The target was a DUF2513 domain-containing protein from Endozoicomonas.

Target sequence: MADIHIDDFYHDCTRILVRLHEVFPRLTSVYIDDIIGRFETDEYGIASHRHQACFDTLLWLAAEGYIRYQDRVRTEGLDQVVLTEKAFLRLSRFSPCEPEPSTPASIIRKRSTLLWSMKQALKSGSSDTICQVASRFFSSNYHHEPKEMSE

Starting minibinder sequence: SEPGFILYPEPNLVYIVLPGAFAESPDEIEKLLEDLRKMKAIVKLEKKDGRAHIEVRKKSGEPPTKEDIKKISKILKKHLKRVEEEIKKNQ

Modelled complex:
């Protein structure tokens, strides 16, 4: 059975990557509140383990070379964050879509990316689907665009 | 109950994220800082991206205890309540 904290890791990665791609290559702040939403604290106001886990995920993505950042905002988030070339290229990997026949080729290419699959997985709210697209991001495998689509 | 602020205990300080309600009450922020300083603490206010943050370090240099954190929480709750009451009176 899947481990719940690993599912959270995949969900947080997917939200972080999609968010950073939307403003790429602009440097932006990434706050934990924006990734996991408002979180519960204990009665004294101490941040939850869920918040700390998401912050650890951000630091891990940086350490593994998927994002760069200039500064920390303590455990609240990171500042001046941007995707690295490594992450940007992985988000551009081919991921098949099923377009309607009249869809322009440029739209088909945009939607045939892992990034688009991640956006759709997040919209669906399906944990299993989100974990699947996230694991594909970390895979060393590369998917080529089919020849008839590239034309 | 849910407080409107967040505490991040770190090895040598307590980091505090203030709710946006304090943006309308600069006098209350100053009163909050005064109360925190009474704990024999070094207190630093920072503002970034529209967010206000406070660092609280003990002058002794020792790590904050659970009792220190509880005292900080009580002080924050007091001042947040005053801010909320001030906003309500001005509506």
């Amino acid at each position: 059975m899947a481990d719940i904290h690993i599912d959270d890791f995949y969900h947080d990665c997917t939200r972080i990557l999609v968010r950073l791609h939307e403003v790429f290559p602009r440097l932006t702040s990434v706050y934990i509140d924006d990734i996991i939403g408002r979180f519960e604290t204990d009665e004294y106001g101490i941040a939850s383990h869920r918040h700390q886990a998401c912050f650890d995920t951000l630091l891990w993505l940086a350490a593994e070379g998927y994002i760069r950042y200039q500064d920390r905002v303590r455990t609240e988030g990171l500042d001046q964050v941007v995707l690295t070339e490594k992450a940007f290229l992985r988000l551009s990997r081919f991921s098949p879509c099923e377009p309607e026949p009249s869809t322009p080729a440029s739209i088909i290419r945009k939607r045939s990316t892992l990034l688009w699959s991640m956006k759709q997985a997040l919209k669906s709210g399906s944990s299993d689907t989100i974990c699947q697209v996230a694991s594909r991001f970390f895979s060393s495998n590369y998917h080529h665009e089919p020849k008839e689509m590239s034309e | 109950s849910e407080p409107g602020f967040i505490l991040y205990p770190e090895p040598n300080l307590v980091y505090i994220v203030l709710p946006g309600a304090f943006a309308e009450s600069p006098d209350e922020i100053e009163k909050l800082l005064e109360d925190l300083r009474k704990m024999k603490a070094i207190v630093k206010l920072e503002k970034k991206d529209g967010r206000a943050h406070i660092e609280v370090r003990k002058k002794s240099g020792e790590p904050p205890t659970k009792e220190d954190i509880k005292k900080i929480s009580k002080i924050l709750k007091k001042h947040l309540k005053r801010v909320e009451e001030e906003i309500k009176k001005n509506q």

All structures and binding changes reflect how a prediction model built and judged each interface; none was measured.

The first design carried Glu46→Lys, in the binder's third strand, and outperformed the starting sequence in silico. The starting binder could not be placed reliably on the target, whereas this one could. Lys46 itself made no consistent contact, so the contacts did not explain the gain, although a more positive binder may have suited the largely acidic site. The substitution was kept.

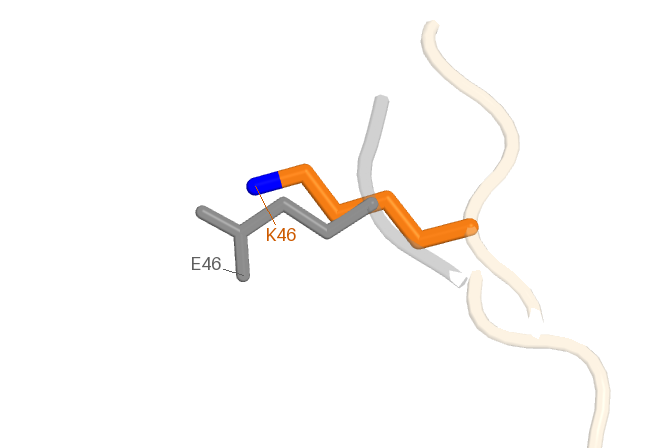
Binder substitution Glu46→Lys, with the old side chain gray and the new one orange; target residues, blue in close-ups, are too distant to appear here. Throughout, dashed lines are the polar contacts of just the one model drawn; the discussion ignores those that don't recur across predictions.

With Leu7→Ile in the first strand, the modelled interface deteriorated sharply. Leu7 had formed backbone-to-backbone hydrogen bonds with target Gly45 and Ala47 and rested against Gly45 and Ile46. With isoleucine, which branches closer to the backbone, the binder had no dependable placement. The contacts did not reveal why so modest a change cost so much, and leucine stayed.

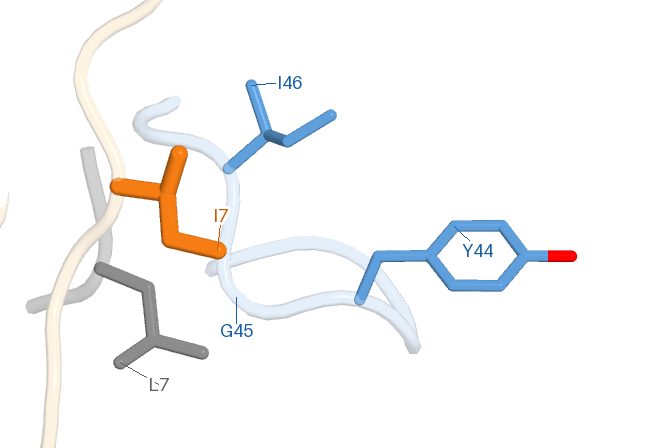
Binder Leu7→Ile beside target Tyr44, Gly45 and Ile46.

Glu55→Ile, in the fourth strand, came out far behind the best design so far in the prediction. Glu55 had formed a salt bridge with target Arg74, which a hydrocarbon side chain cannot do. That loss plausibly explained why no clear binding mode emerged, and the substitution was dropped.

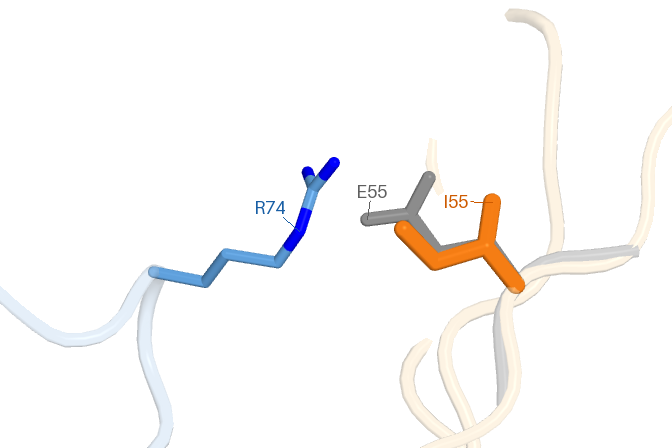
Binder Glu55→Ile near target Arg74, with the variant laid onto the earlier pose.

For Glu2→Arg, in the N-terminal loop, the predicted effect was positive. Glu2 had lain against target Phe39, while Arg2 hydrogen-bonded to the backbone of target Gly37. Elsewhere, binder Pro19 gained contact with Phe39, and binder Tyr15 lost a hydrogen bond to target Glu76. A long, positive hydrogen-bond donor probably suited this acid-rich target loop better than another carboxylate. Arg2 was carried forward.

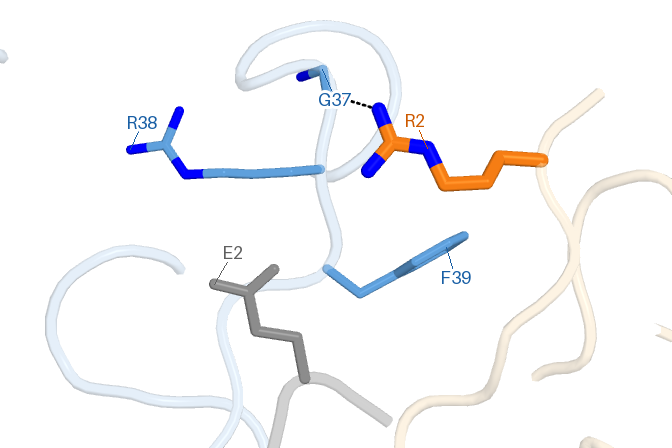
Binder Glu2→Arg near target Gly37, Arg38 and Phe39, with the old binder laid onto the new pose.

His53→Arg, in the fourth strand, improved the modelled interface. Histidine had hydrogen-bonded to target Glu76; arginine formed a salt bridge with it and a hydrogen bond to target Tyr31, suggesting that both charge and reach helped. The binder's N-terminus also gained contacts, with Arg2 hydrogen-bonding to the backbone of target Thr41, Pro3 meeting target Gly45, and the Gly4 backbone bonding to target Arg38. Binder Ile6 and Pro19 lost their packing against target Phe39, as did Tyr8 against target His51. Arg53 joined Lys46 and Arg2 in the best design so far.

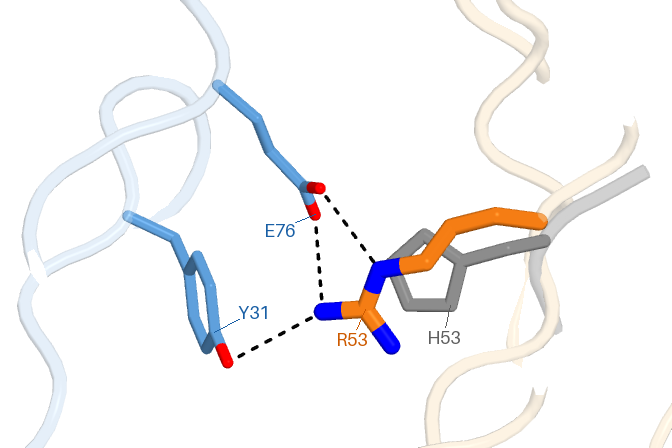
Binder His53→Arg with target Tyr31 and Glu76.

Pro19→Phe, in the loop after the second strand, left the prediction essentially unchanged. Proline had only grazed target Arg38, whereas the larger ring lay against it, and binder Tyr8 regained target His51. However, the newly acquired contacts of Arg2, Pro3 and Gly4 disappeared, perhaps cancelling the benefit. Pro19 was retained.

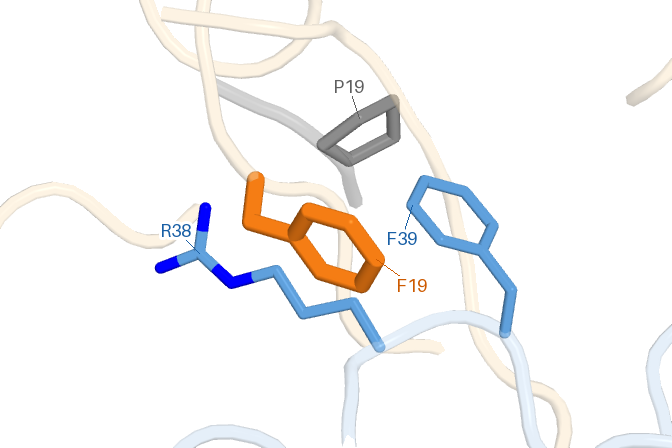
Binder Pro19→Phe beside target Arg38 and Phe39.

A design with Tyr15→Arg in the second strand underperformed badly in silico. In the best design so far, Tyr15 lay against target Arg74 and Glu76 and again hydrogen-bonded to the latter. Arg15 formed a salt bridge with Glu76 but brought positive charge close to Arg74, which lost its salt bridge to binder Glu55. Repulsion and that lost pairing probably outweighed the gains, including added packing by binder Tyr8 and Arg53. Tyrosine stayed.

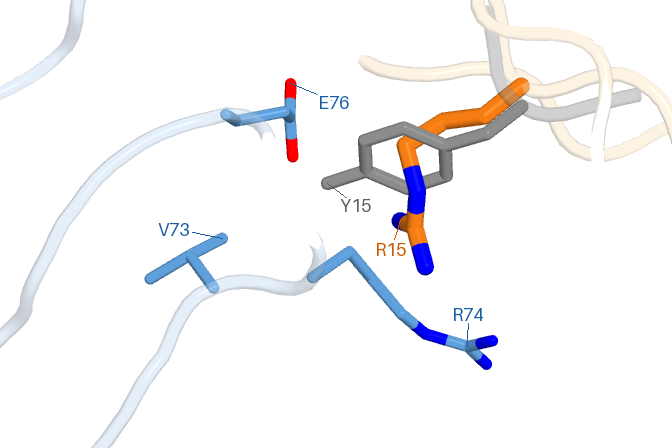
Binder Tyr15→Arg with target Val73, Arg74 and Glu76.

The predicted effect of Val17→Tyr, further along that strand, was strongly negative. Val17 had sat against target Glu76, with its backbone hydrogen-bonded to target Arg38. The variant could not be positioned with confidence, possibly because the aromatic ring was too bulky for the space, and it was discarded.

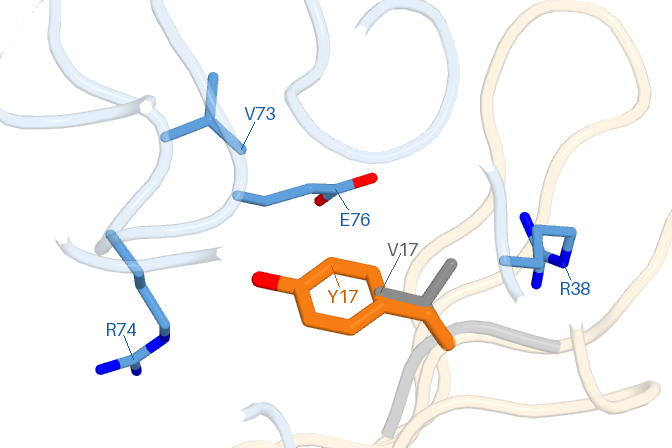
Binder Val17→Tyr, laid onto the earlier pose, among target Arg38, Val73, Arg74 and Glu76.

Arg51→Thr, in the fourth strand, fell far behind in the prediction. Although close to the like charge of target Arg38, Arg51 had rested on target Tyr31 and formed salt bridges with Asp33, Asp34 and Glu76. Short, neutral threonine made no lasting contact, and the backbone of binder Leu18 lost a hydrogen bond to Arg38. The acidic cluster appeared to need a long, positive partner, and Arg51 was kept.

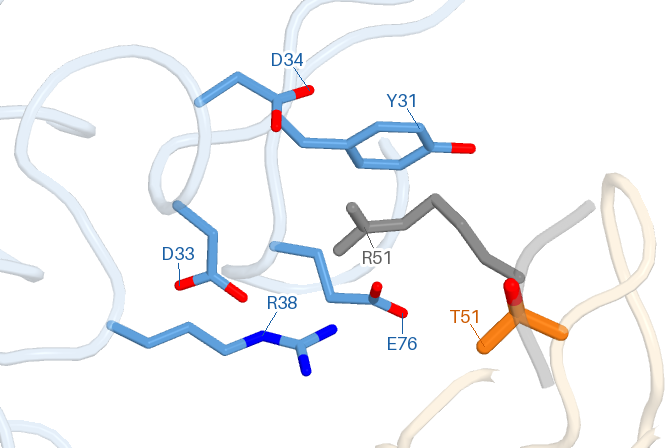
Binder Arg51→Thr with target Tyr31, Asp33, Asp34, Arg38 and Glu76.

With Arg2→Trp in the N-terminal loop, the modelled interface deteriorated. Arg2 had lain along target Phe39 and Asp42 while bonding to the Thr41 backbone. Tryptophan found no stable partner, and binder Pro3, Gly4 and Leu18 lost contacts, although Ile6 regained Phe39. Bulk alone apparently could not replace a flexible, charged donor, so arginine remained.

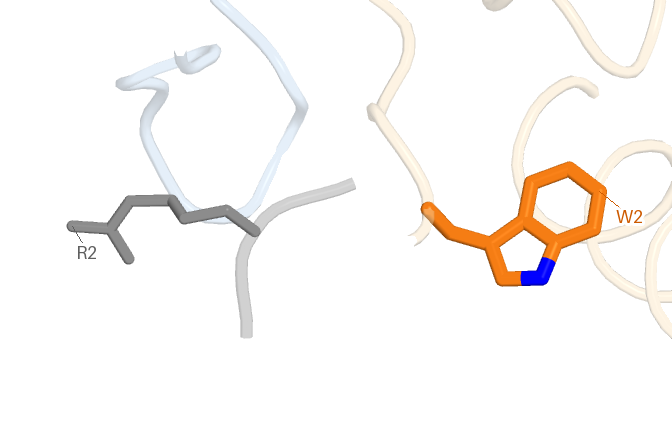
Binder Arg2→Trp, with the old binder laid onto the new pose and no target residue near enough to draw.

The next design combined Leu7→Ile in the first strand with Leu13→Asp in the second, and came out ahead in the prediction. Ile7 reproduced leucine's backbone hydrogen bonds and packing along target Gly45 to Ala47. Leu13 had scarcely reached target Arg74, whereas Asp13 formed a salt bridge with it. Binder Glu55 also settled against Arg74, the like charge of binder Arg57 was no longer close to it, and binder Tyr8 met target His51.

Because Leu7→Ile alone had fared very poorly in an earlier background, better charge pairing around Arg74 was a plausible explanation. Asp13 was never tested alone, however, so the gain belonged to the pair. Both substitutions were carried forward.

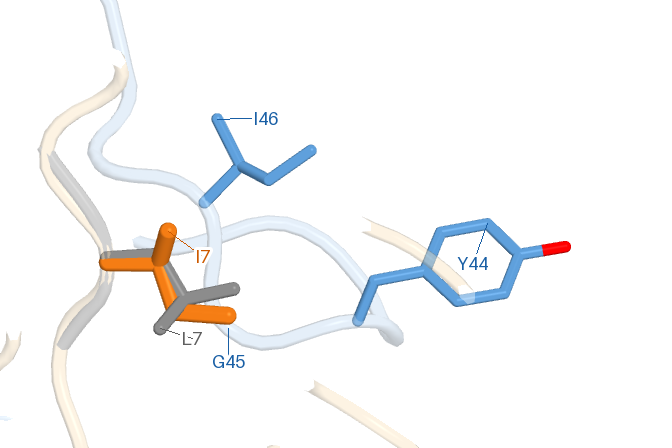
Binder Leu7→Ile in the double substitution, beside target Tyr44, Gly45 and Ile46.

Arg2→Ile underperformed the best design so far in silico. Arginine's contact with target Phe39 and hydrogen bond to the Thr41 backbone gave way to no persistent interaction. Target His51 also lost its packing with binder Ile6 and its hydrogen bond with binder Tyr8. As with tryptophan, a hydrophobic side chain seemed a poor match for this loop, and it was not adopted.

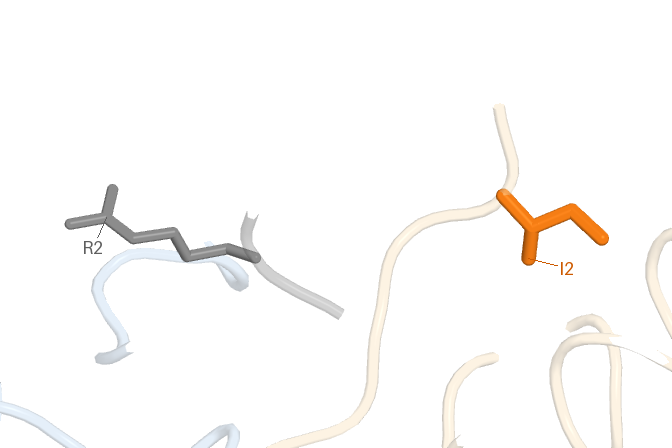
Binder Arg2→Ile, with the old binder laid onto the new pose and no target residue within drawing range.

Ser1→Lys at the N-terminus and Ile6→Asn in the first strand together had a strongly negative predicted effect. Ser1 had merely brushed target Glu43, and Lys1 held no regular contact. Ile6 had nestled among target Asp33, Arg38, Thr41, Ala47 and His51, while polar Asn6 only skimmed that region. A new hydrogen bond from binder Arg2 to the target Phe39 backbone did not compensate. Lost packing at position 6 was the likelier cause, but the substitutions were not separated, and neither was kept.

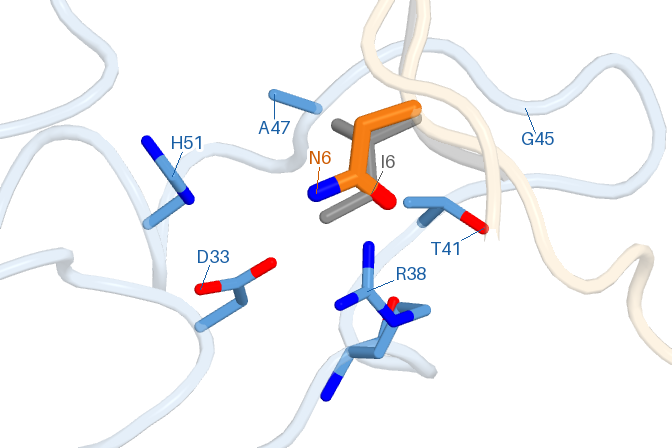
Binder Ile6→Asn among target Asp33, Arg38, Thr41, Gly45, Ala47 and His51.

Ile7→Val finished about level with the best design so far in the prediction. Valine preserved the backbone hydrogen bonds to target Gly45 and Ala47 and the packing against Gly45 and Ile46, though binder Tyr8 no longer rested on target His51. In this background, the backbone pairing seemed to matter more than an extra methyl group. Ile7 stayed.

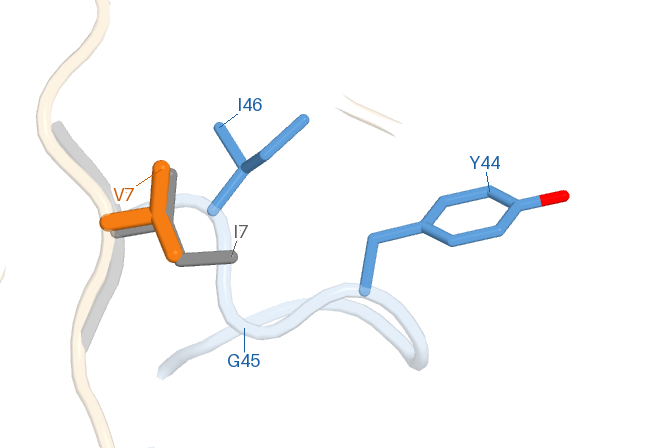
Binder Ile7→Val alongside target Tyr44, Gly45 and Ile46.

After Tyr15→Gln, the modelled interface deteriorated greatly. Glutamine still touched target Arg74 but neither packed against Glu76 nor hydrogen-bonded to it. Binder Glu10 gained a hydrogen bond to target Thr75, but binder Arg53 now lay near the positive Arg74, and Arg2, Ile6 and Tyr8 each lost some packing. Taken with the arginine variant, this suggested that tyrosine's neutral ring and hydroxyl were well suited to spanning two oppositely charged residues. Tyr15 was retained.

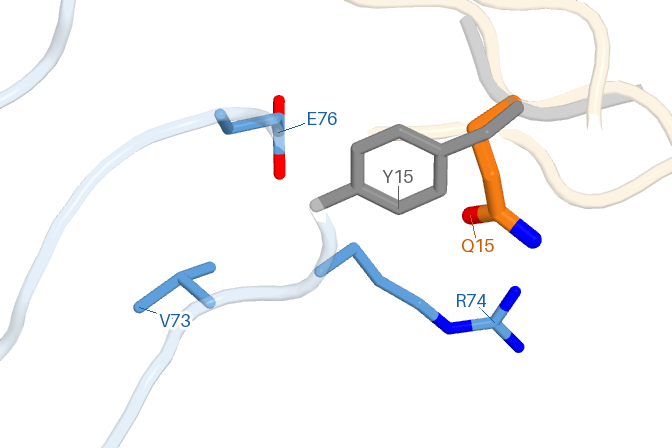
Binder Tyr15→Gln with target Val73, Arg74 and Glu76.

Arg53→Glu underperformed by a wide margin in silico. Arg53 had linked target Tyr31 and Glu76, and with its charge reversed no trustworthy arrangement was found. A carboxylate facing Glu76 would be expected to repel it, consistent with the order at this position of arginine, then histidine, then glutamate. The substitution was rejected.

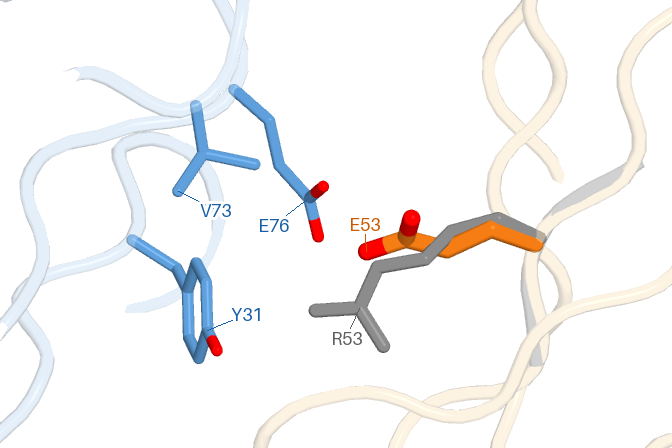
Binder Arg53→Glu, laid onto the earlier pose, near target Tyr31, Val73 and Glu76.

The best design overall carried Glu2→Arg, Leu7→Ile, Leu13→Asp, Glu46→Lys and His53→Arg. It came out far ahead of the start in the prediction and had a confidently modelled interface.

Final sequence: SRPGFIIYPEPNDVYIVLPGAFAESPDEIEKLLEDLRKMKAIVKLKKKDGRARIEVRKKSGEPPTKEDIKKISKILKKHLKRVEEEIKKNQ

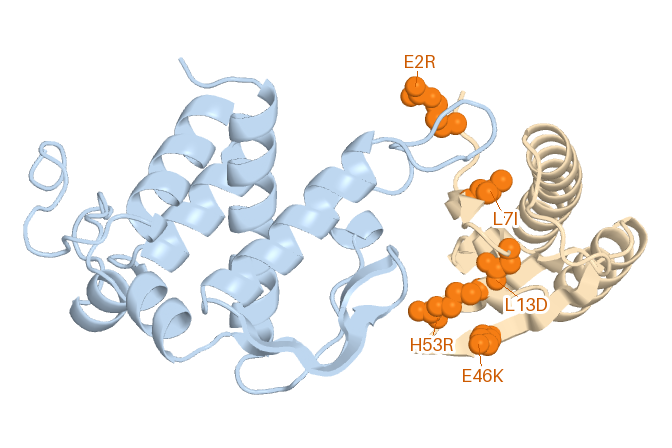
The whole final complex, with the target pale blue, the binder pale orange and side chains that differ from the start as orange spheres.

The predictions favored a binder whose first strand paired with the backbone of target Gly45 and Ala47 through position 7, where isoleucine or valine served once Asp13 was present. Beside it, hydrophobic Ile6 packed against the target, and arginine was the best residue tried at position 2. They also favored locally matched charge: arginines at binder positions 51 and 53 facing target Tyr31 and the acidic Asp33, Asp34 and Glu76, and acidic residues at binder positions 10, 13 and 55 around target Arg74. Between these patches, the preferred binder residues were aromatic Tyr15 and compact Val17, while lysine at position 46 helped without a steady contact. The predictions disfavored removing or reversing the salt-bridging charges, placing positive charge beside target Arg74, and using a bulky ring at position 17 or a hydrophobic residue at position 2. Less certainly, they also argued against a polar side chain at position 6.